Student: The surface this minibinder covers on the ATP-dependent DNA helicase RecQ is mostly helical, with hydrophobic side chains set among many acidic ones.

The target sequence is: MNVPPFVIFQDPSLEAMATIYPITPDELQNIPGVGAGKAKRYGNEFIALIKKHVEENEIERPEDLRVRTVANKSKVKVSIIQRIDRKVALEEIALTNGLEFTELLDEIEAIVYSGTRINIDYFLKDVMDEDHIEEIYSYFKESETDNLEIAVDELGGDYTEEEIRLIRIKFLSEMAN

The starting binder, 63 residues long, is: SNREARLRLAKLLYRQESNKSKLIFKVLEKTGAFESGVESQIEMYKKSEKKVEILKKKIKKLQ

How do they meet?

Tutor: The binder's first helix runs along target residues L14, A18, F46 and H53, and its beginning reaches target F101 and V127. After a loop, its second helix meets target D11 and, farther along, E162. All structures and outcomes here are computed, so any statement about binding is a prediction from a modeled interface, not a measurement.

Student: The first round is L23->I, in the first helix. The leucine rests against target Y21, I50 and H53. What happens?

Tutor: It scores below the start, which remains the working design. Isoleucine keeps those neighbors and adds target A18 and L49, but binder K26 loses its hydrogen bond to target H53. Branching close to the backbone may disturb the local fit.

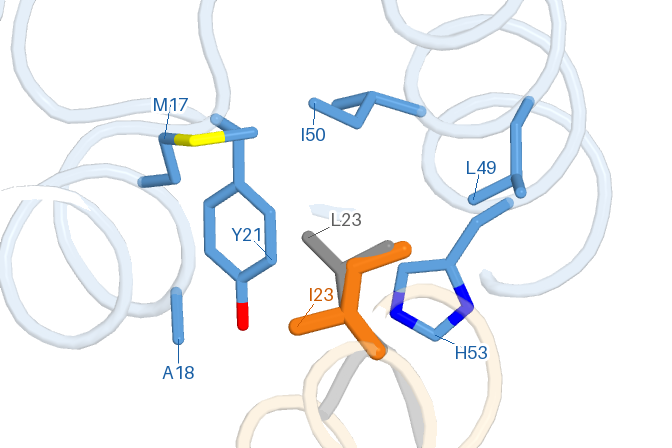
L23->I beside target Y21, I50 and H53, with the old side chain gray, the new one orange and target residues blue. Throughout, dashed lines are the polar contacts of just the one model drawn; the text goes by what most predictions agree on, which may be fewer bonds.

Student: What about Q16->E, K30->A, V38->D and Q41->Y together? Binder Q16 hydrogen-bonds to target E100, K30 lies on target E45, F46 and L49, V38 touches target V7, and Q41 hydrogen-bonds to target F9 and D11.

Tutor: The set scores far below the working design, with no reliable placement on the target. New acids near an acidic surface, or the loss of glutamine's hydrogen bonds, could be responsible, but the effects can't be separated.

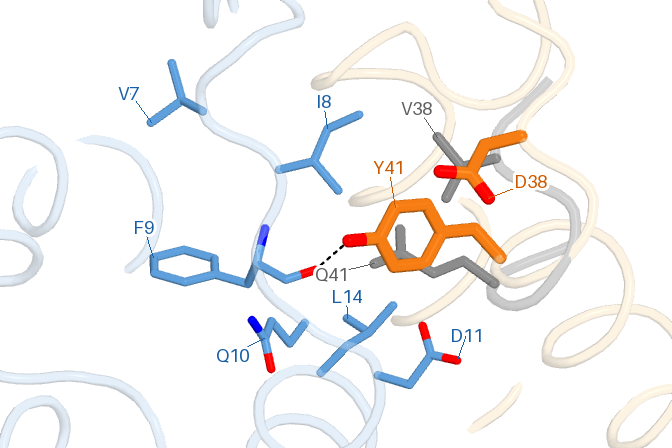
Q41->Y and V38->D near target V7, F9, D11 and L14.

Student: Binder V27 sits against target L14 and F46. How does V27->T fare?

Tutor: It is predicted to diminish binding sharply, and no dependable complex emerges. Threonine is about valine's size but trades a methyl for a hydroxyl, which suggests that this hydrophobic spot tolerates a polar group poorly.

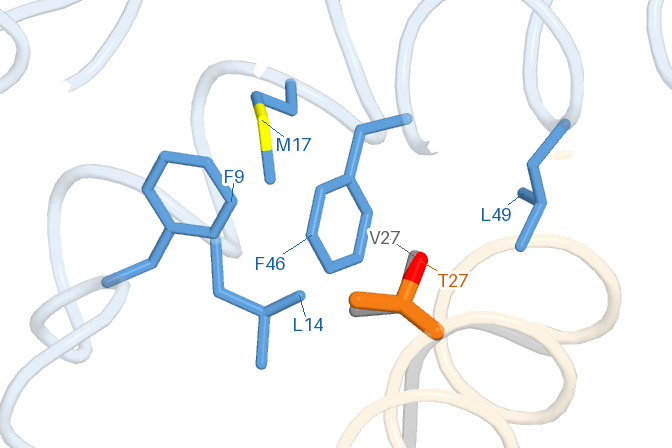
V27->T among target L14, M17 and F46.

Student: And L23->F with S40->R? The leucine contacts target Y21, I50 and H53, while the serine, in the second helix, hydrogen-bonds to target D11.

Tutor: That pair is predicted to bind much more weakly, and its position is uncertain. Both replacements are larger, so crowding is plausible, though neither is tested alone.

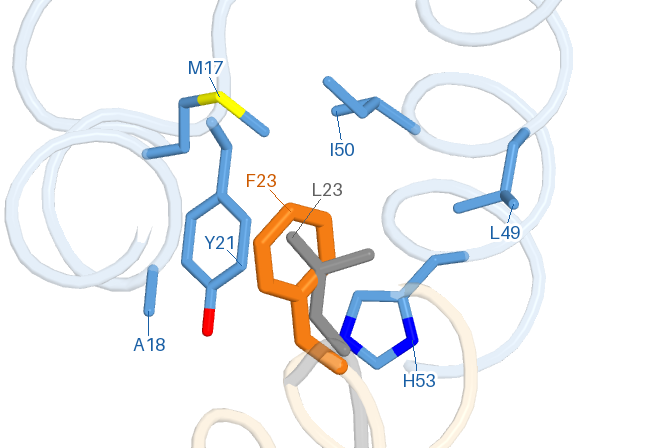
L23->F with target Y21, I50 and H53.

Student: Binder K30 lies across target E45, F46 and L49. What does K30->R do?

Tutor: It scores about level, so lysine stays. Arginine keeps that packing and adds a salt bridge to target E45. Such a pair may gain little, since both charges already interact well with water.

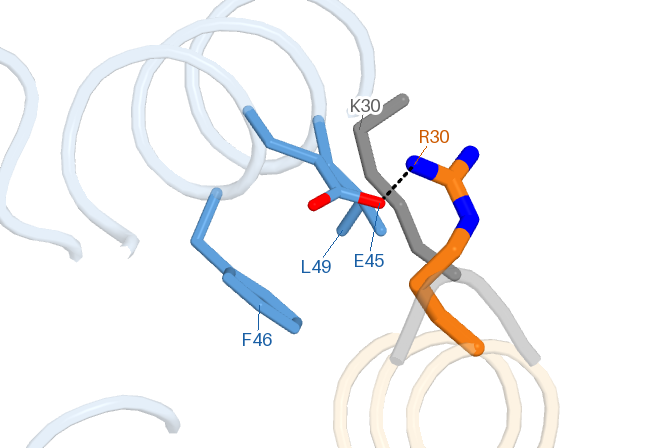
K30->R beside target E45, F46 and L49.

Student: Next come K22->R and V27->R. Binder K22 only grazes target H53 and N57, and V27 leans on target L14 and F46.

Tutor: The variant scores far below the working design and has no trustworthy bound arrangement. A long, charged side chain in valine's hydrophobic site is the likelier cause, although the other swap may contribute.

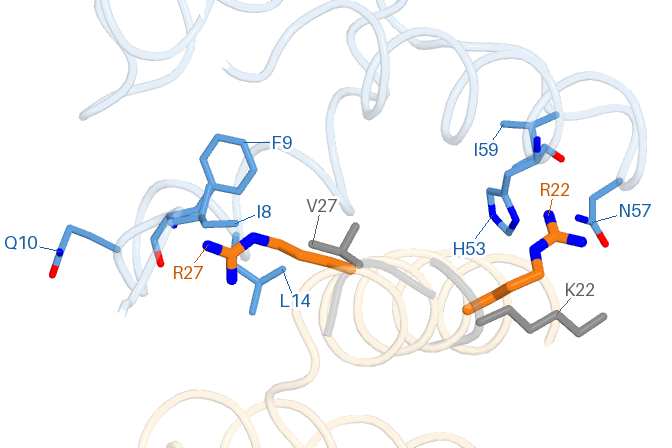
V27->R and K22->R laid onto the earlier design's pose, near target F9, L14, H53 and N57.

Student: What if that same valine, against target L14 and F46, undergoes V27->I?

Tutor: This is predicted to boost binding, and it enters the working design. Isoleucine holds both contacts and also reaches target M17. Its extra carbon probably fills spare room while keeping the site nonpolar.

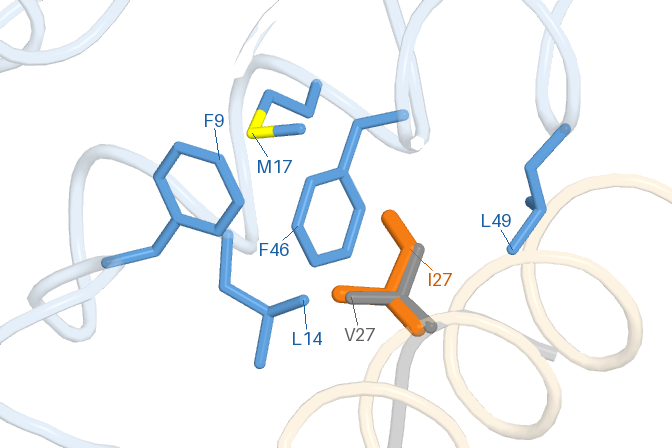
V27->I among target L14, M17 and F46.

Student: Early in the first helix, binder R8 forms a salt bridge with target E91. What comes of R8->H?

Tutor: Predicted binding is essentially unchanged, and the swap isn't kept. Histidine touches target E91 without the salt bridge, and binder L12 loses contact with target F101. The bridge seems dispensable.

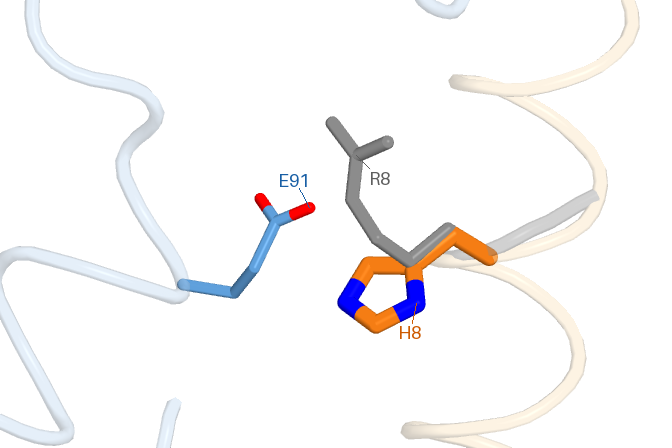
R8->H next to target E91.

Student: Consider L23->F, L28->V, K30->L and A33->L. Binder L23 sits by target A18, Y21, I50 and H53, L28 on target L14, K30 on target E45, F46 and L49, and loop residue A33 on target P5.

Tutor: Together they are predicted to diminish binding greatly, leaving no clear docking position. All the replacements are hydrophobic, so greasiness alone apparently can't substitute for matching shape.

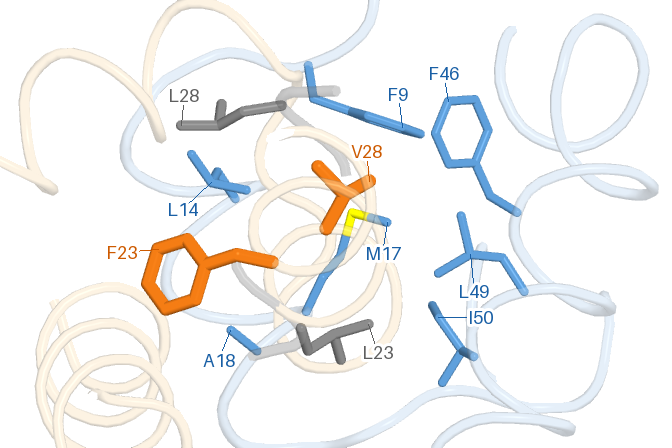
L23->F and L28->V superimposed on the earlier design's pose, with target L14, A18, F46 and I50.

Student: How about R6->M, R8->S, N19->S and K20->F? Binder R6, R8 and K20 form salt bridges with target D129, E91 and E15 respectively, and N19 contacts target H53 and I59.

Tutor: This round scores far below the working design, and its contacts can't be assigned reliably. Removing so much positive charge opposite an acidic surface may be costly, but no single swap can be blamed.

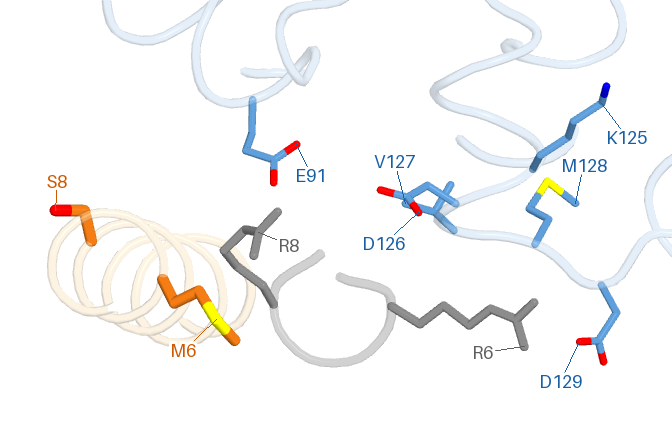
R6->M and R8->S overlaid on the earlier design's pose, near target E91, V127 and D129.

Student: Then R6->Q with L9->T? Besides pairing with target D129, the arginine contacts target V127 and M128. The leucine rests on target F101, F123 and V127.

Tutor: The pair is predicted to bind more tightly, and both carry forward. Binder Q6 hydrogen-bonds to the backbone of target V127 and touches M128, while binder T9 hydrogen-bonds to target E91. Binder N19 gains contact with target N57, but binder R8 and K51 lose their salt bridges to target E91 and E162. With so much traded away, the contacts don't readily explain the gain.

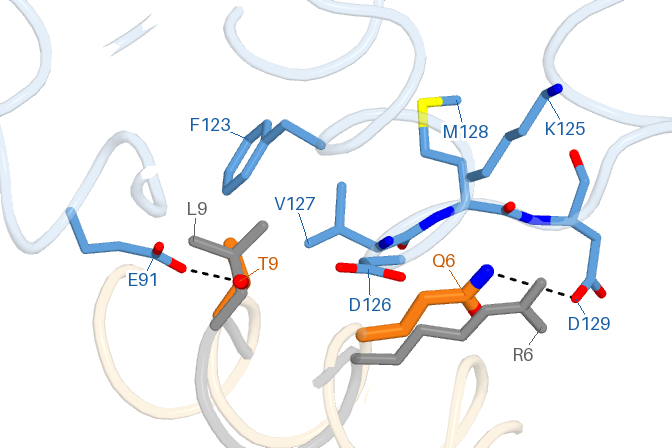
R6->Q and L9->T with target E91, F123, V127, M128 and D129.

Student: Binder I27 touches target L14, M17 and F46, and binder T31 touches target P5, I8 and F46. What follows from I27->Q plus T31->A?

Tutor: Much weaker predicted binding, without a settled complex. Glutamine puts a polar group at binder position 27, as threonine does, and alanine may give up packing one helical turn away.

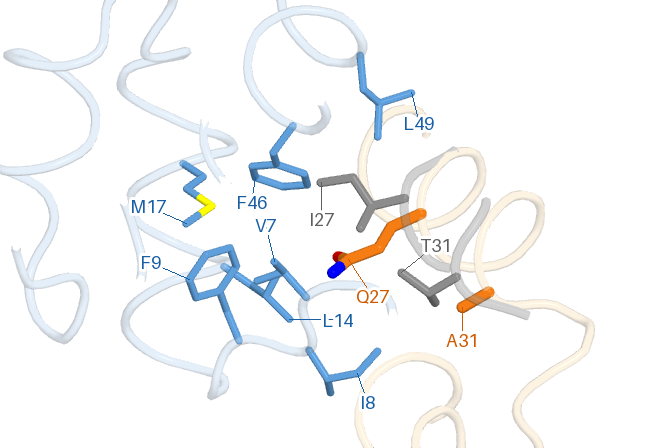
I27->Q and T31->A near target I8, L14, M17 and F46.

Student: And Q6->N, where the glutamine contacts target V127 and M128?

Tutor: It scores about the same, so glutamine remains. The shorter asparagine makes no persistent target contact, which suggests that glutamine's contacts contribute little.

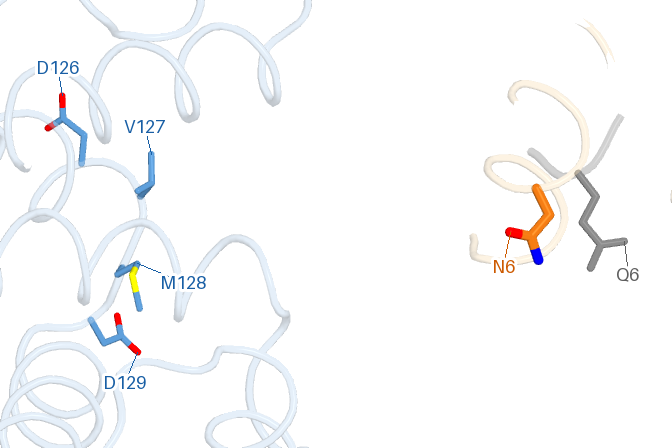
Q6->N beside target V127, M128 and D129.

Student: Another round combines I27->F, Q41->M, K50->P and K51->D. Binder I27 sits among target L14, M17 and F46, Q41 bonds to target F9 and D11, K50 brushes target D153, and K51 pairs with target E161.

Tutor: It scores far below the working design, with no credible placement. Phenylalanine may be too bulky, methionine can't reproduce glutamine's hydrogen bonds, proline tends to break helices, and aspartate could repel the target's acids. Any of these might matter.

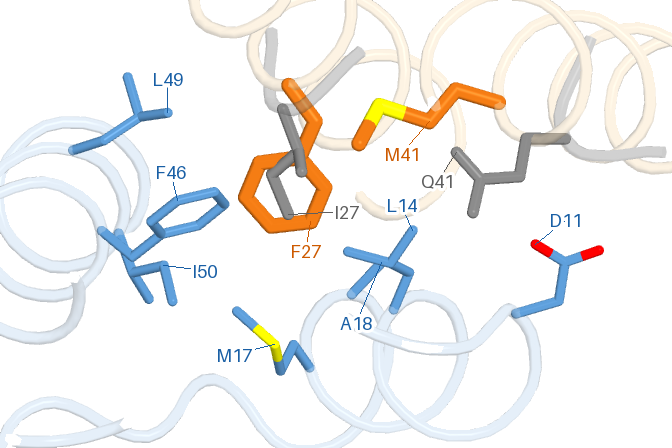
I27->F and Q41->M with target D11, L14, M17 and F46.

Student: What about T9->D and T31->A? Binder T9 hydrogen-bonds to target E91, and T31 nestles against target P5, I8 and F46.

Tutor: They are predicted to diminish binding and are dropped. Aspartate finds no lasting partner, and alanine only skims its neighbors. The binder shifts, and its A33 and V38 lose contact with target P5. Lost packing near the loop and repulsion from target E91 are both plausible causes.

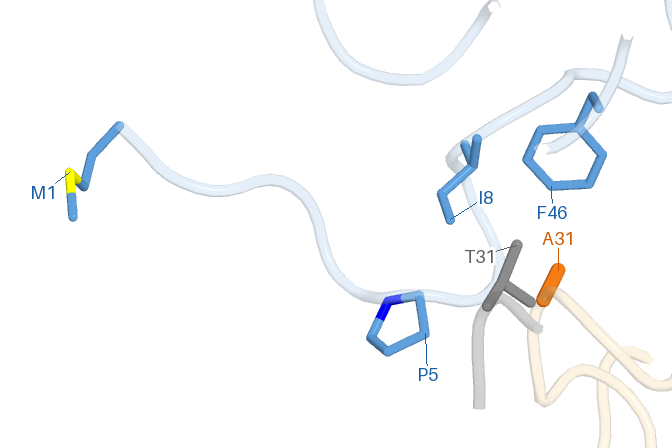
T31->A near target P5, I8 and F46.

Student: Suppose L23->F is paired with K30->R. The leucine contacts target A18, Y21, I50 and H53, and the lysine target E45, F46 and L49.

Tutor: That scores on a par with the working design, which stays as it is. Phenylalanine adds target M17, and arginine adds target M1 and a salt bridge to E45. However, binder I27 loses target M17 and binder K26 loses target L49, so gains and losses may cancel. The ring can apparently fit, and the earlier drops involving it may reflect the accompanying swaps.

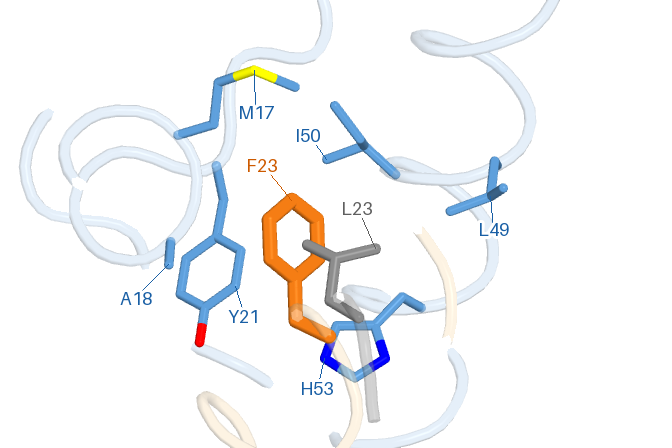
L23->F among target M17, A18, Y21, I50 and H53.

Student: How do R15->L, K20->H, I24->Y and G32->V fare? Binder R15 hydrogen-bonds to the backbone of target N57 and E58, K20 pairs with target E15, I24 rests on target A18, and G32 just reaches target P5.

Tutor: The variant is predicted to bind far more weakly, and its bound position is unresolved. Tyrosine could crowd target A18, histidine could forfeit the salt bridge, or valine could strain the loop where glycine allows flexibility.

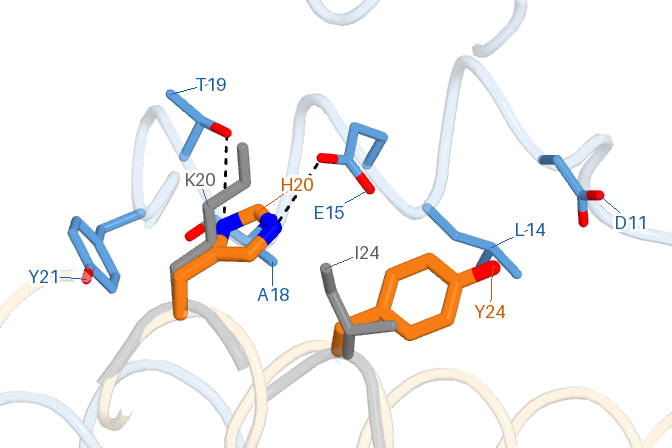
K20->H and I24->Y beside target E15, A18 and T19.

Student: Now take R8->H, R15->K, L28->M and K46->F. Binder R8 and K46 have no stable target contact at this stage, R15 bonds to the backbone of target N57 and E58, and L28 touches target L14.

Tutor: This set scores above the working design and replaces it. Binder H8 and T9 hydrogen-bond to target E92, and binder Q16 gains contact with target L95. Binder M28 stays on target L14, K15 only grazes arginine's former partners, and the binder's new F46 has no consistent contact. The bonds to target E92 or methionine's flexible fit may help, but R8->H alone is neutral in an earlier design, and no swap can take sole credit.

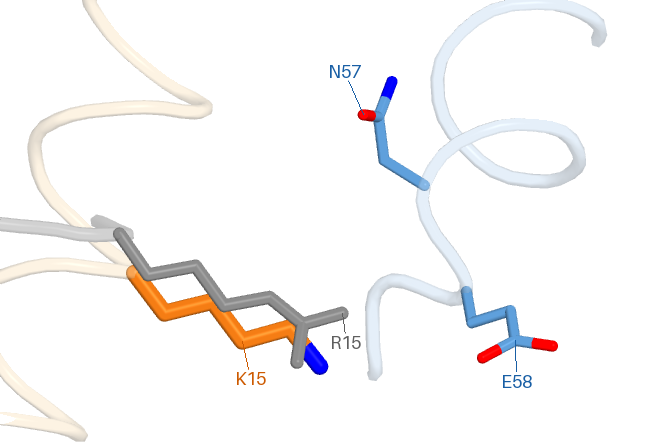
R15->K next to target N57 and E58.

Student: And N19->A with Q41->E? Binder N19 touches target I59 and makes a backbone hydrogen bond to target H53. Binder Q41 lies on target L14 and hydrogen-bonds to target D11 and the backbone of F9.

Tutor: The pair scores below the working design and is set aside. Alanine preserves asparagine's contacts. Glutamate still touches target L14, but loses the hydrogen bonds and brings a negative charge close to target D11, making it the likelier cause.

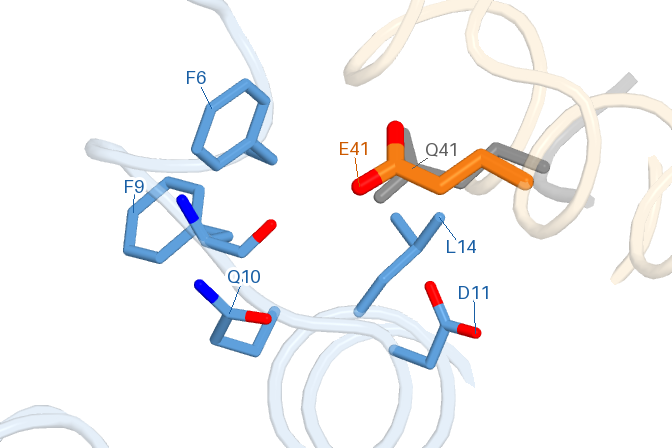
Q41->E near target F9, D11 and L14.

Student: Which design comes out best overall?

Tutor: The one carrying R6->Q, R8->H, L9->T, R15->K, V27->I, L28->M and K46->F. It scores far above the start, and its interface is predicted with confidence.

Its sequence is: SNREAQLHTAKLLYKQESNKSKLIFKIMEKTGAFESGVESQIEMYFKSEKKVEILKKKIKKLQ

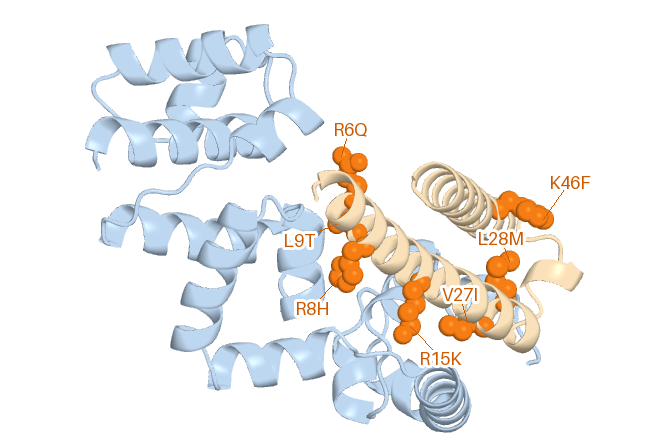
The whole final complex, with the target pale blue, the binder pale orange and side chains that differ from the start as orange spheres.

Student: So what does this target want from a binder?

Tutor: The predictions favor a hydrophobic helix face, made of binder positions 23, 24, 27 and 28, over target L14, M17, A18, Y21, F46 and I50. Position 27 gives the clearest lesson: isoleucine scores above valine, and threonine far below it. Position 23 suits leucine better than isoleucine and can accommodate phenylalanine in at least one setting. Beside that core, binder T31 appears to support packing near target P5, and position 30 accepts lysine or arginine.

Around the edge, the favored design keeps a neutral amide, binder Q41, beside target F9 and D11, and positive binder K20 and K26 opposite target E15 and E56, though none is tested alone. The beginning of the first helix seems more forgiving, with polar residues at binder positions 8 and 9 meeting target E92. The predictions argue against polar or charged side chains at position 27, acids facing the target's acids, and reshaping several core positions at once.